A tryptophan stands out at this target site: a broad aromatic side chain in a helical stretch that also offers small, greasy and polar residues to a binder. The target is an antitoxin SocA-like Panacea domain-containing protein, and the binder is a 77-residue miniprotein with three helices. Every structure and every binding outcome described here is computed, not measured.

Target sequence: MINAVKTYSVFEVADWFLNKEAMQPKKLQKLVYYVQAWGNALLDTTIINNTNFEAWASGPISPEMRDKYFEYGSNDIELNDNLIIIENKKVSNLLNSVWVTYGDKDYIELEALSKSEYPWKQARGMLKEGERSSNVILNEDMKEFYTSIYMEG
Starting binder sequence: PPPPPDDDDDDDDDDDDDELEEYFEKVMKKLKPLLEKRGIDSEILYHILRYGFKRARRHRNFSSPEEKAKELKARIR

This is the structural model for those sequences.
Amino acid sequence: MINAVKTYSVFEVADWFLNKEAMQPKKLQKLVYYVQAWGNALLDTTIINNTNFEAWASGPISPEMRDKYFEYGSNDIELNDNLIIIENKKVSNLLNSVWVTYGDKDYIELEALSKSEYPWKQARGMLKEGERSSNVILNEDMKEFYTSIYMEG
Amino acid sequence: PPPPPDDDDDDDDDDDDDELEEYFEKVMKKLKPLLEKRGIDSEILYHILRYGFKRARRHRNFSSPEEKAKELKARIR
């Protein structure tokens, strides 16, 4: 199974980031989204196996994460002191790479970035900015967009 | 068909891209020993970080490659 990549719960990935830093749910949402998005392209796998990201007016949102963290509102979710071990090296490298690249950005910047990219825009279709939506951001669109970026060399 | 990235497609200057690529290469060269020590696949990071650098260049002055590498190393551990 050289090409097989283990998949993970959205909560395992979220907890991995929370082991790095306390943060607002809206920032955590974007970091986890980028794991799924880049994972589709770089690992040819839908890494997160129990959520579909939706094209909300505020950018990509996992409903499962929203439900779990809704009571935090705009407050930070606490640092998770438990070490989260991601056994798959490719997935662990992906998580580290997402953290190194995006982890210093605030949620406003991450929201703007994700809303500027094809997968979210495609799922919005003809919706106006600000209009509510639960349209699914397709994993195929994530793969297509991010593959095109890294193939540019 | 997916649209190309459209945030900087109309007036990109190849000279600006070359300077950014040179900057990125210097940063990556300084990161590579730590990535190898931590067992982090530099190819995955290369692709993701390169895109992040391209998106950022239009909005801010970059610190020296040495200072940027130091900032990124702190996030690696």

That tryptophan is Trp99 of the target. Around it lie target residues Ser97, Val100, Thr101, Tyr102 and Gly103, with Trp38 and Leu42 on a neighboring helix and charged residues such as Glu21, Lys105, Glu109 and Glu117 at the edges. The starting binder reaches them mainly through its second helix, with help from the loop before it and from its third helix. Each trial below changes the parent sequence, meaning the best design so far.

Following D6T, how does the binder compare with the parent sequence in its predicted binding to the target? Asp6 sits in the binder's long, acidic N-terminal loop and has no steady contact with the target.

Result: It is predicted to bind comparably, so the parent sequence stays as it is. Thr6 makes no steady contact either. The mutation removes a negative charge, but probably too far from the target to matter.

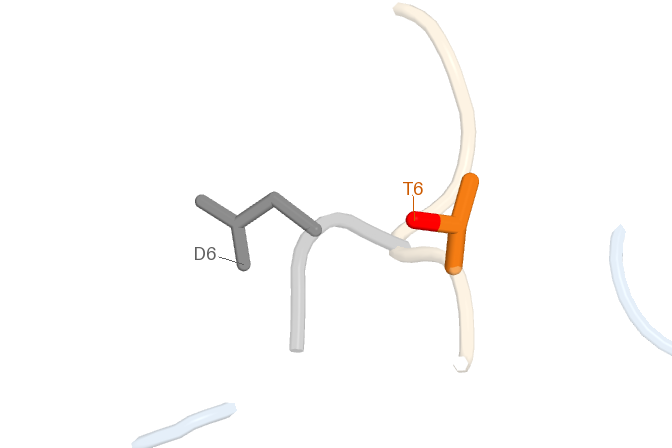
Close-up of D6T, with the old binder laid onto the new pose, old side chain gray and new one orange; no target residue is close enough to be drawn. Here and below, any dashes link polar atoms that lie close in one sampled model; the description keeps to bonds found in a majority of the models.

Would you expect A56E to loosen this binder's hold on the target? Ala56 is on the binder's second helix and has no steady contact with the target.

Result: No, the model predicts a tighter hold, and A56E joins the parent sequence. Glu56 forms a salt bridge with the target's Lys105, although it also lies close to the target's Glu109, which has the same charge. The attraction to Lys105 probably outweighs that repulsion. Elsewhere, binder Ile44 now also packs against target Leu94.

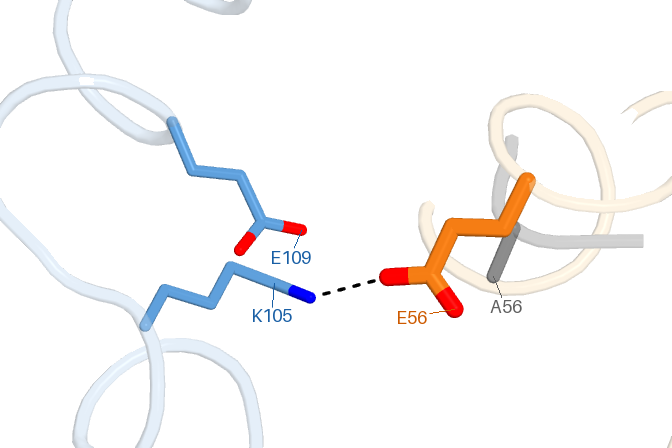
Close-up of A56E, with target residues Lys105 and Glu109 drawn.

In the computational model, does L45A tighten or loosen the complex? Leu45, on the binder's second helix, packs against target residues Ser97 and Val100, and its backbone hydrogen-bonds to Ser97.

Result: It loosens the predicted complex by a large margin, and Leu45 is kept. The model gives no pose reliable enough to read new contacts from. The likely reason is lost hydrophobic surface: alanine is much smaller than leucine and leaves less to pack against Val100.

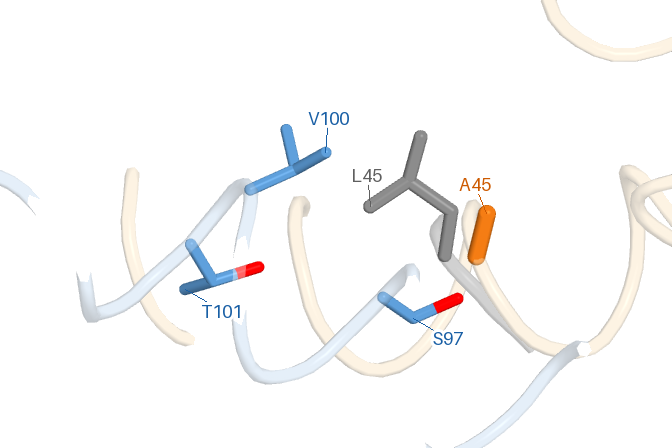
Close-up of L45A, with target residues Ser97, Val100 and Thr101 drawn.

Should L49F be avoided? Leu49 is one helical turn after Leu45 in the binder and packs against the target's Thr101.

Result: Yes, predicted binding drops, and the parent sequence keeps Leu49. Again there is no trustworthy pose for the new side chain. Phenylalanine is still hydrophobic, so size is the more likely problem: the bulkier ring may not fit where leucine does.

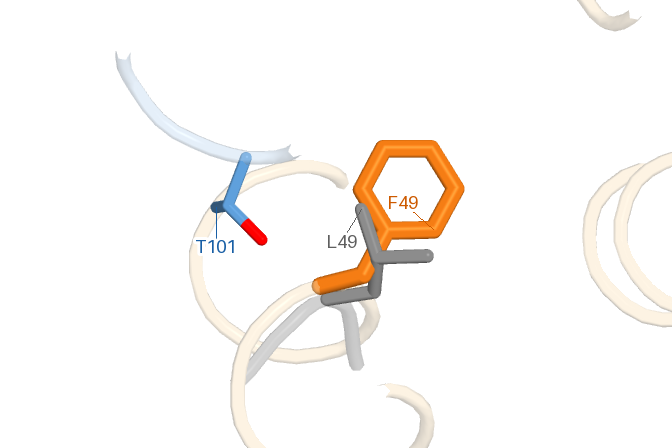
Close-up of L49F, with target residue Thr101 drawn.

What does P5V/E71R do to the predicted strength of the complex? Pro5 is in the binder's N-terminal loop and Glu71 is on its third helix. Neither has a steady contact with the target.

Result: It strengthens the complex greatly in the model, and both mutations enter the parent sequence. Arg71 forms a salt bridge with the target's Asp104, while Val5 still has no steady contact. Binder Gly39 also gains a backbone hydrogen bond to target Lys89. Reversing the charge at position 71 offers a plausible reason, since a negative side chain there would not suit Asp104, but the two mutations are not tested separately.

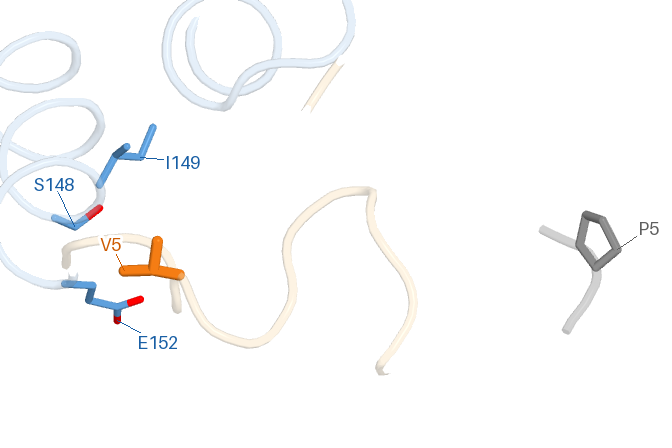
Close-up of P5V, with the old binder laid onto the new pose and target residues Ser148, Ile149 and Glu152 drawn.

Following P1Q/P3I/Y51E, how does the binder compare with the parent sequence in its predicted binding? Pro1 and Pro3 are loop residues without steady target contacts. Tyr51, on the second helix, packs against the target's Trp38, Phe145 and Ile149 and hydrogen-bonds to its Glu117.

Result: It is predicted to bind far worse, and all three mutations are dropped. No reliable pose shows where the new side chains go. Y51E is the likeliest culprit, because it replaces an aromatic ring among hydrophobic residues with a negative charge near Glu117. The trial does not isolate it, however.

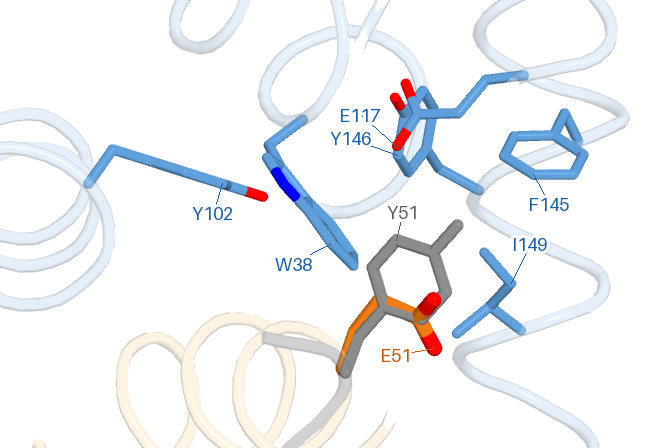
Close-up of Y51E, with target residues Trp38, Tyr102, Glu117, Phe145, Tyr146 and Ile149 drawn.

Would you expect D41L/L45A/R71K to loosen the binder's hold? Asp41, in the loop before the second helix, packs against target Asn93. Leu45 packs against Ser97 and Val100 and has its backbone hydrogen bond to Ser97. Arg71 holds the salt bridge with Asp104.

Result: Yes, the predicted hold loosens severely, and the parent sequence is unchanged. The pose is too uncertain to assign new contacts. L45A alone also causes a large predicted loss in an earlier parent, so the smaller side chain probably accounts for much of this one. What D41L and R71K contribute cannot be separated.

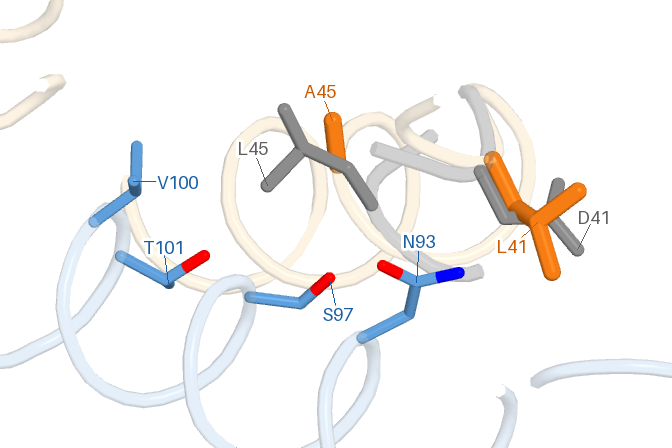
Close-up of D41L and L45A, with the variant laid onto the earlier design's pose and target residues Asn93, Ser97, Val100 and Thr101 drawn.

In the computational model, does R77Q tighten or loosen the complex? Arg77 is the binder's last residue and has no steady contact with the target.

Result: Neither; the predicted strength is about the same, and Arg77 stays. Gln77 makes only a marginal contact with the target's Lys20, and the backbone hydrogen bond from binder Gly39 to target Lys89 disappears. An uncharged side chain at this chain end probably gains too little from Lys20 to count.

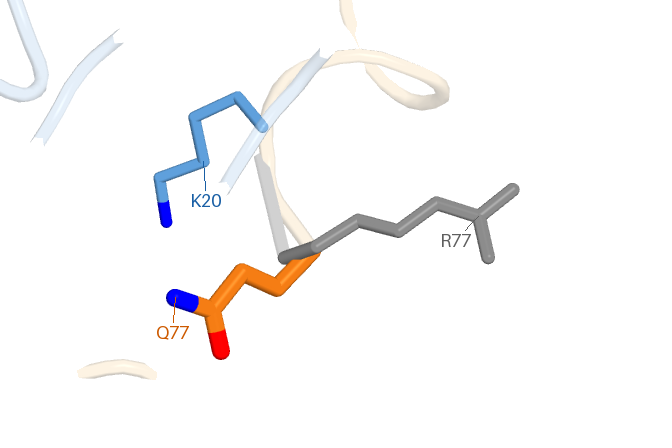
Close-up of R77Q, with target residue Lys20 drawn.

Should D6P/R50Y be avoided? Asp6 still has no steady target contact. Arg50, on the second helix, packs against the target's Gly153, and its side chain hydrogen-bonds to that residue's backbone.

Result: Yes, predicted binding drops sharply, and neither mutation is kept. Pro6 and Tyr50 both lack steady target contacts, so the Gly153 interaction is gone, as is the Gly39 hydrogen bond to Lys89. These losses do not clearly explain so large a drop, and the pair leaves the responsible mutation unknown.

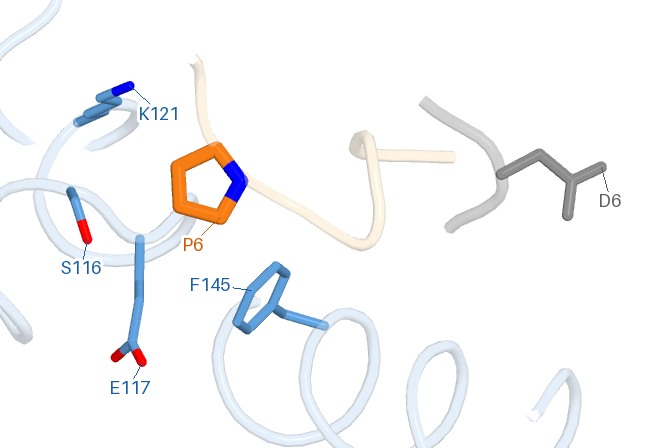
Close-up of D6P, with the old binder laid onto the new pose and target residues Ser116, Glu117, Lys121 and Phe145 drawn.

What does I44M/G52I/R75K do to the predicted strength of the complex? On the second helix, Ile44 packs against target Asn93, and Gly52 makes slight contact with Thr101. On the third, Arg75 forms a salt bridge with target Glu21, lies near the like-charged Lys27, packs against Trp99, Val100, Gly103 and Asp104, and hydrogen-bonds through its side chain to the backbone of Gly103.

Result: It strengthens the complex in the model, and all three mutations are carried forward. Met44 packs against Leu42, Asn93 and Leu94, and Ile52 against Thr101 and Tyr102. Lys75 keeps the Glu21 salt bridge and the packing, while its backbone hydrogen-bonds to Trp99. The Gly39 bond to Lys89 is lost. Added hydrophobic contact at positions 44 and 52 is a reasonable explanation, but the shares of the three are unknown.

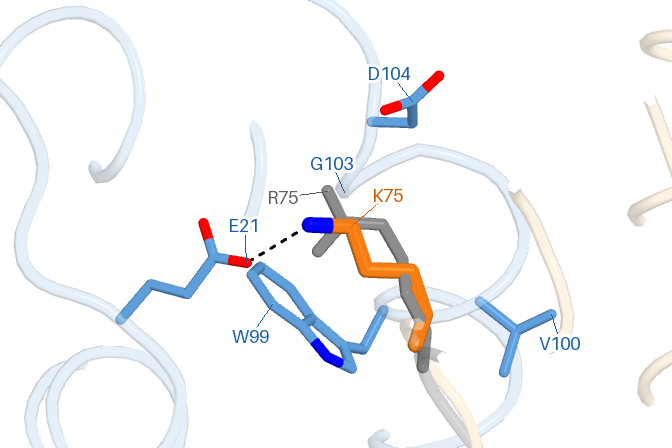
Close-up of R75K, with target residues Glu21, Trp99, Val100, Gly103 and Asp104 drawn.

Following N61R, how does the binder compare with the parent sequence in its predicted binding? Asn61, in the loop between the second and third helices, makes only slight contact with the target's Glu109.

Result: It is predicted to bind comparably, so Asn61 remains. Arg61 could in principle attract Glu109, yet it makes no steady contact in the model. Binder Arg50 loses its packing on Gly153 and Tyr51 its packing on Phe145. Charge alone probably does not help when the side chain fails to settle against its partner.

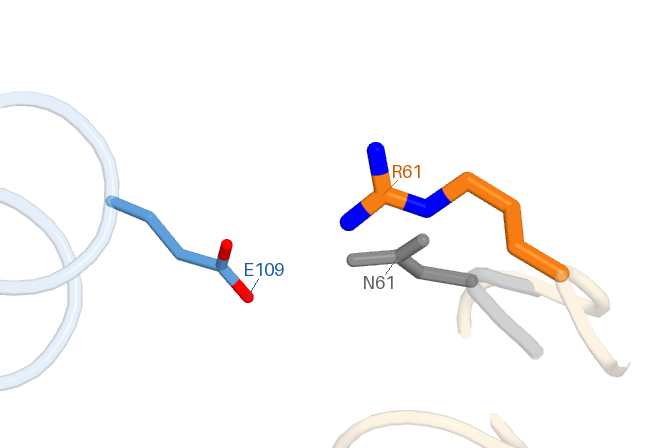
Close-up of N61R, with target residue Glu109 drawn.

Would you expect D41E to loosen this binder's hold? Asp41 packs against the target's Asn93, and its backbone hydrogen-bonds to the same residue.

Result: No, the predicted hold is essentially unchanged, and the parent sequence keeps Asp41. Glu41 retains the backbone hydrogen bond but not the packing. Arg50 also loses both its contacts with Gly153. Preserving the negative charge and the backbone bond may be enough to keep the binding level.

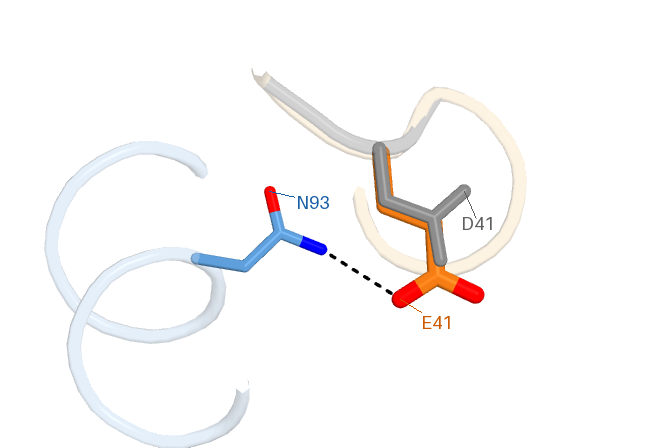
Close-up of D41E, with target residue Asn93 drawn.

In the computational model, does Y46R tighten or loosen the complex? Tyr46 is on the second helix, beside Leu45, but has no steady contact with the target.

Result: It tightens the predicted complex, and Y46R joins the parent sequence. Arg46 has no steady target contact either, and Arg50 loses its hydrogen bond and packing at Gly153. The contacts therefore do not explain the gain.

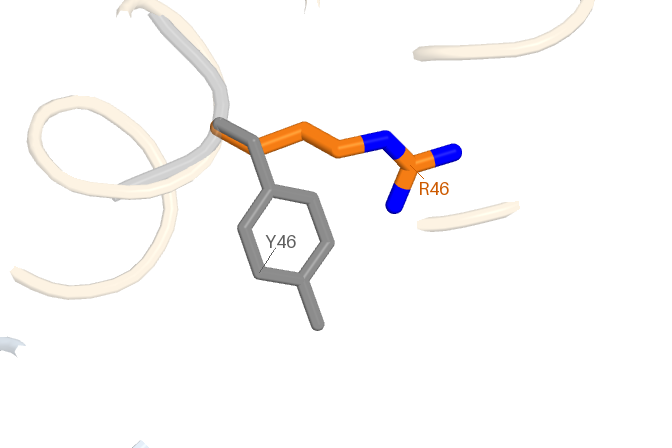
Close-up of Y46R; no target residue is close enough to be drawn.

Should A74K be avoided? Ala74 is on the third helix, next to Lys75, and has no steady contact with the target.

Result: Not necessarily; it is predicted to be neutral, and Ala74 stays. Lys74 finds no steady contact. The added positive charge probably sits too far from the target to have much effect.

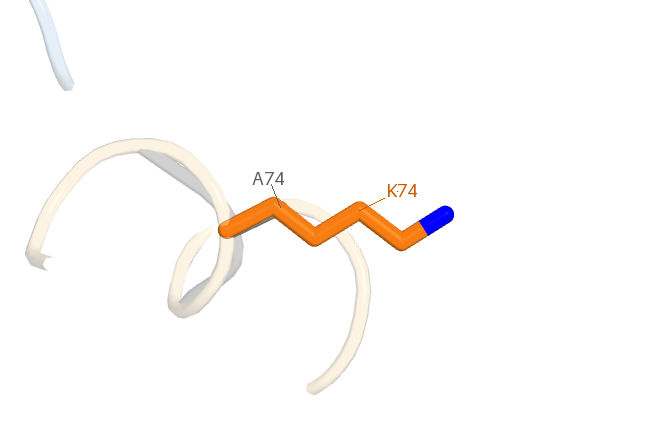
Close-up of A74K; no target residue is close enough to be drawn.

What does K70E do to the predicted strength of the complex? Lys70 is also on the third helix, beside Arg71, and it too lacks a steady target contact.

Result: Nothing notable in the model, and Lys70 is kept. Glu70 makes no steady contact. Binder Arg38 is no longer close to the like-charged Lys20 of the target, but that brings no clear gain. Even a full charge reversal seems to matter little at a position away from the target.

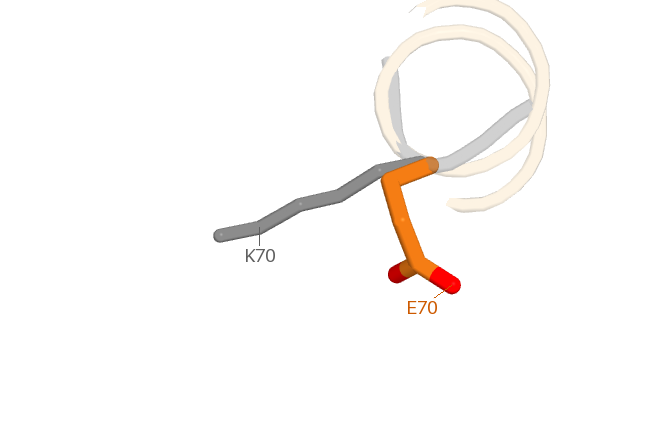
Close-up of K70E; no target residue is close enough to be drawn.

Following L45P/E56K, how does the binder compare with the parent sequence in its predicted binding? Leu45 packs against Ser97 and Val100 and has its backbone hydrogen bond to Ser97. Glu56 pairs with Lys105 while lying near the like-charged Glu109.

Result: It is predicted to bind far worse, and both mutations are rejected. Pro45 packs only against Ser97, without the backbone bond or the Val100 contact. Lys56 swaps partners, pairing with Glu109 and sitting near Lys105. Binder His47 and Ile48 lose their packing on Leu42, despite new contacts elsewhere, including the return of Arg50's hydrogen bond to Gly153. Proline fits poorly inside a helix, so L45P is the likelier cause, though not an isolated one.

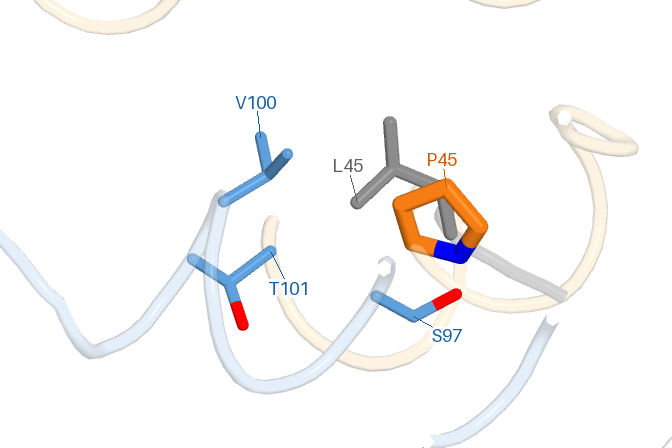
Close-up of L45P, with target residues Ser97, Val100 and Thr101 drawn.

Would you expect I48V/L49Y/R60E to loosen the binder's hold? Ile48 packs against the target's Trp38, Leu42, Thr101 and Tyr102, and Leu49 against Thr101. Arg60, in the loop after the second helix, forms a salt bridge with Glu109 and lies near Lys105.

Result: Yes, the predicted hold loosens, and the parent sequence is retained. Val48 packs against Trp38, Ser97 and Thr101, Tyr49 makes only slight contact with Thr101, and Glu60 lies near the like-charged Glu109. Weaker packing and the lost salt bridge could both contribute, but the trial cannot divide the blame.

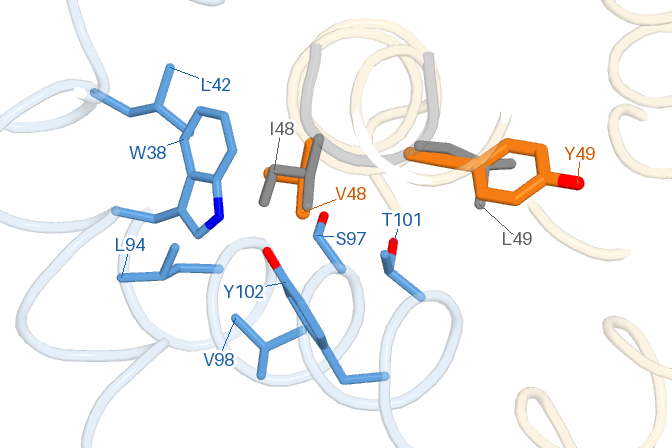
Close-up of I48V and L49Y, with target residues Trp38, Leu42, Leu94, Ser97, Val98, Thr101 and Tyr102 drawn.

Which design is the overall best? It is the parent sequence that came out of the Y46R trial, carrying P5V, I44M, Y46R, G52I, A56E, E71R and R75K. It is predicted to bind far better than the starting design.

Final binder sequence: PPPPVDDDDDDDDDDDDDELEEYFEKVMKKLKPLLEKRGIDSEMLRHILRYIFKRERRHRNFSSPEEKAKRLKAKIR

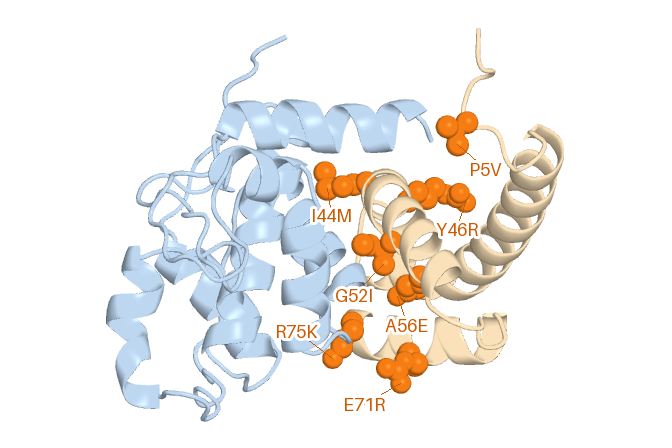
The whole final complex, with the target pale blue, the binder pale orange and the side chains that differ from the start shown as orange spheres.

What does this target want from a binder? The predictions favor a hydrophobic second helix. Leu45 is its clearest requirement: alanine alone costs a great deal, and proline appears in another large loss. Leu49 also looks best left as leucine, since phenylalanine alone weakens predicted binding. Ile48 and Tyr51 cover Trp38 and its neighbors, and mixed trials that alter them do poorly, though without isolating either. Methionine at 44 and isoleucine at 52 add packing within a favorable group of mutations.

At the edges, charge should match the target. Glu56 facing Lys105 is favored on its own. Arg71 facing Asp104 and Lys75 facing Glu21 appear in favorable combinations, and Arg60 pairs with Glu109. At position 41, aspartate and glutamate serve about equally well.

What should be avoided is shrinking Leu45, enlarging Leu49, or placing a negative charge beside Glu117 or Glu109 without a compensating partner; the evidence on charge comes from mixed trials. Arg50's contact with Gly153 comes and goes without a consistent effect, so its value is uncertain. Positions without target contact, such as 70 and 74, tolerate change, but Y46R is a reminder that contacts do not account for every predicted gain.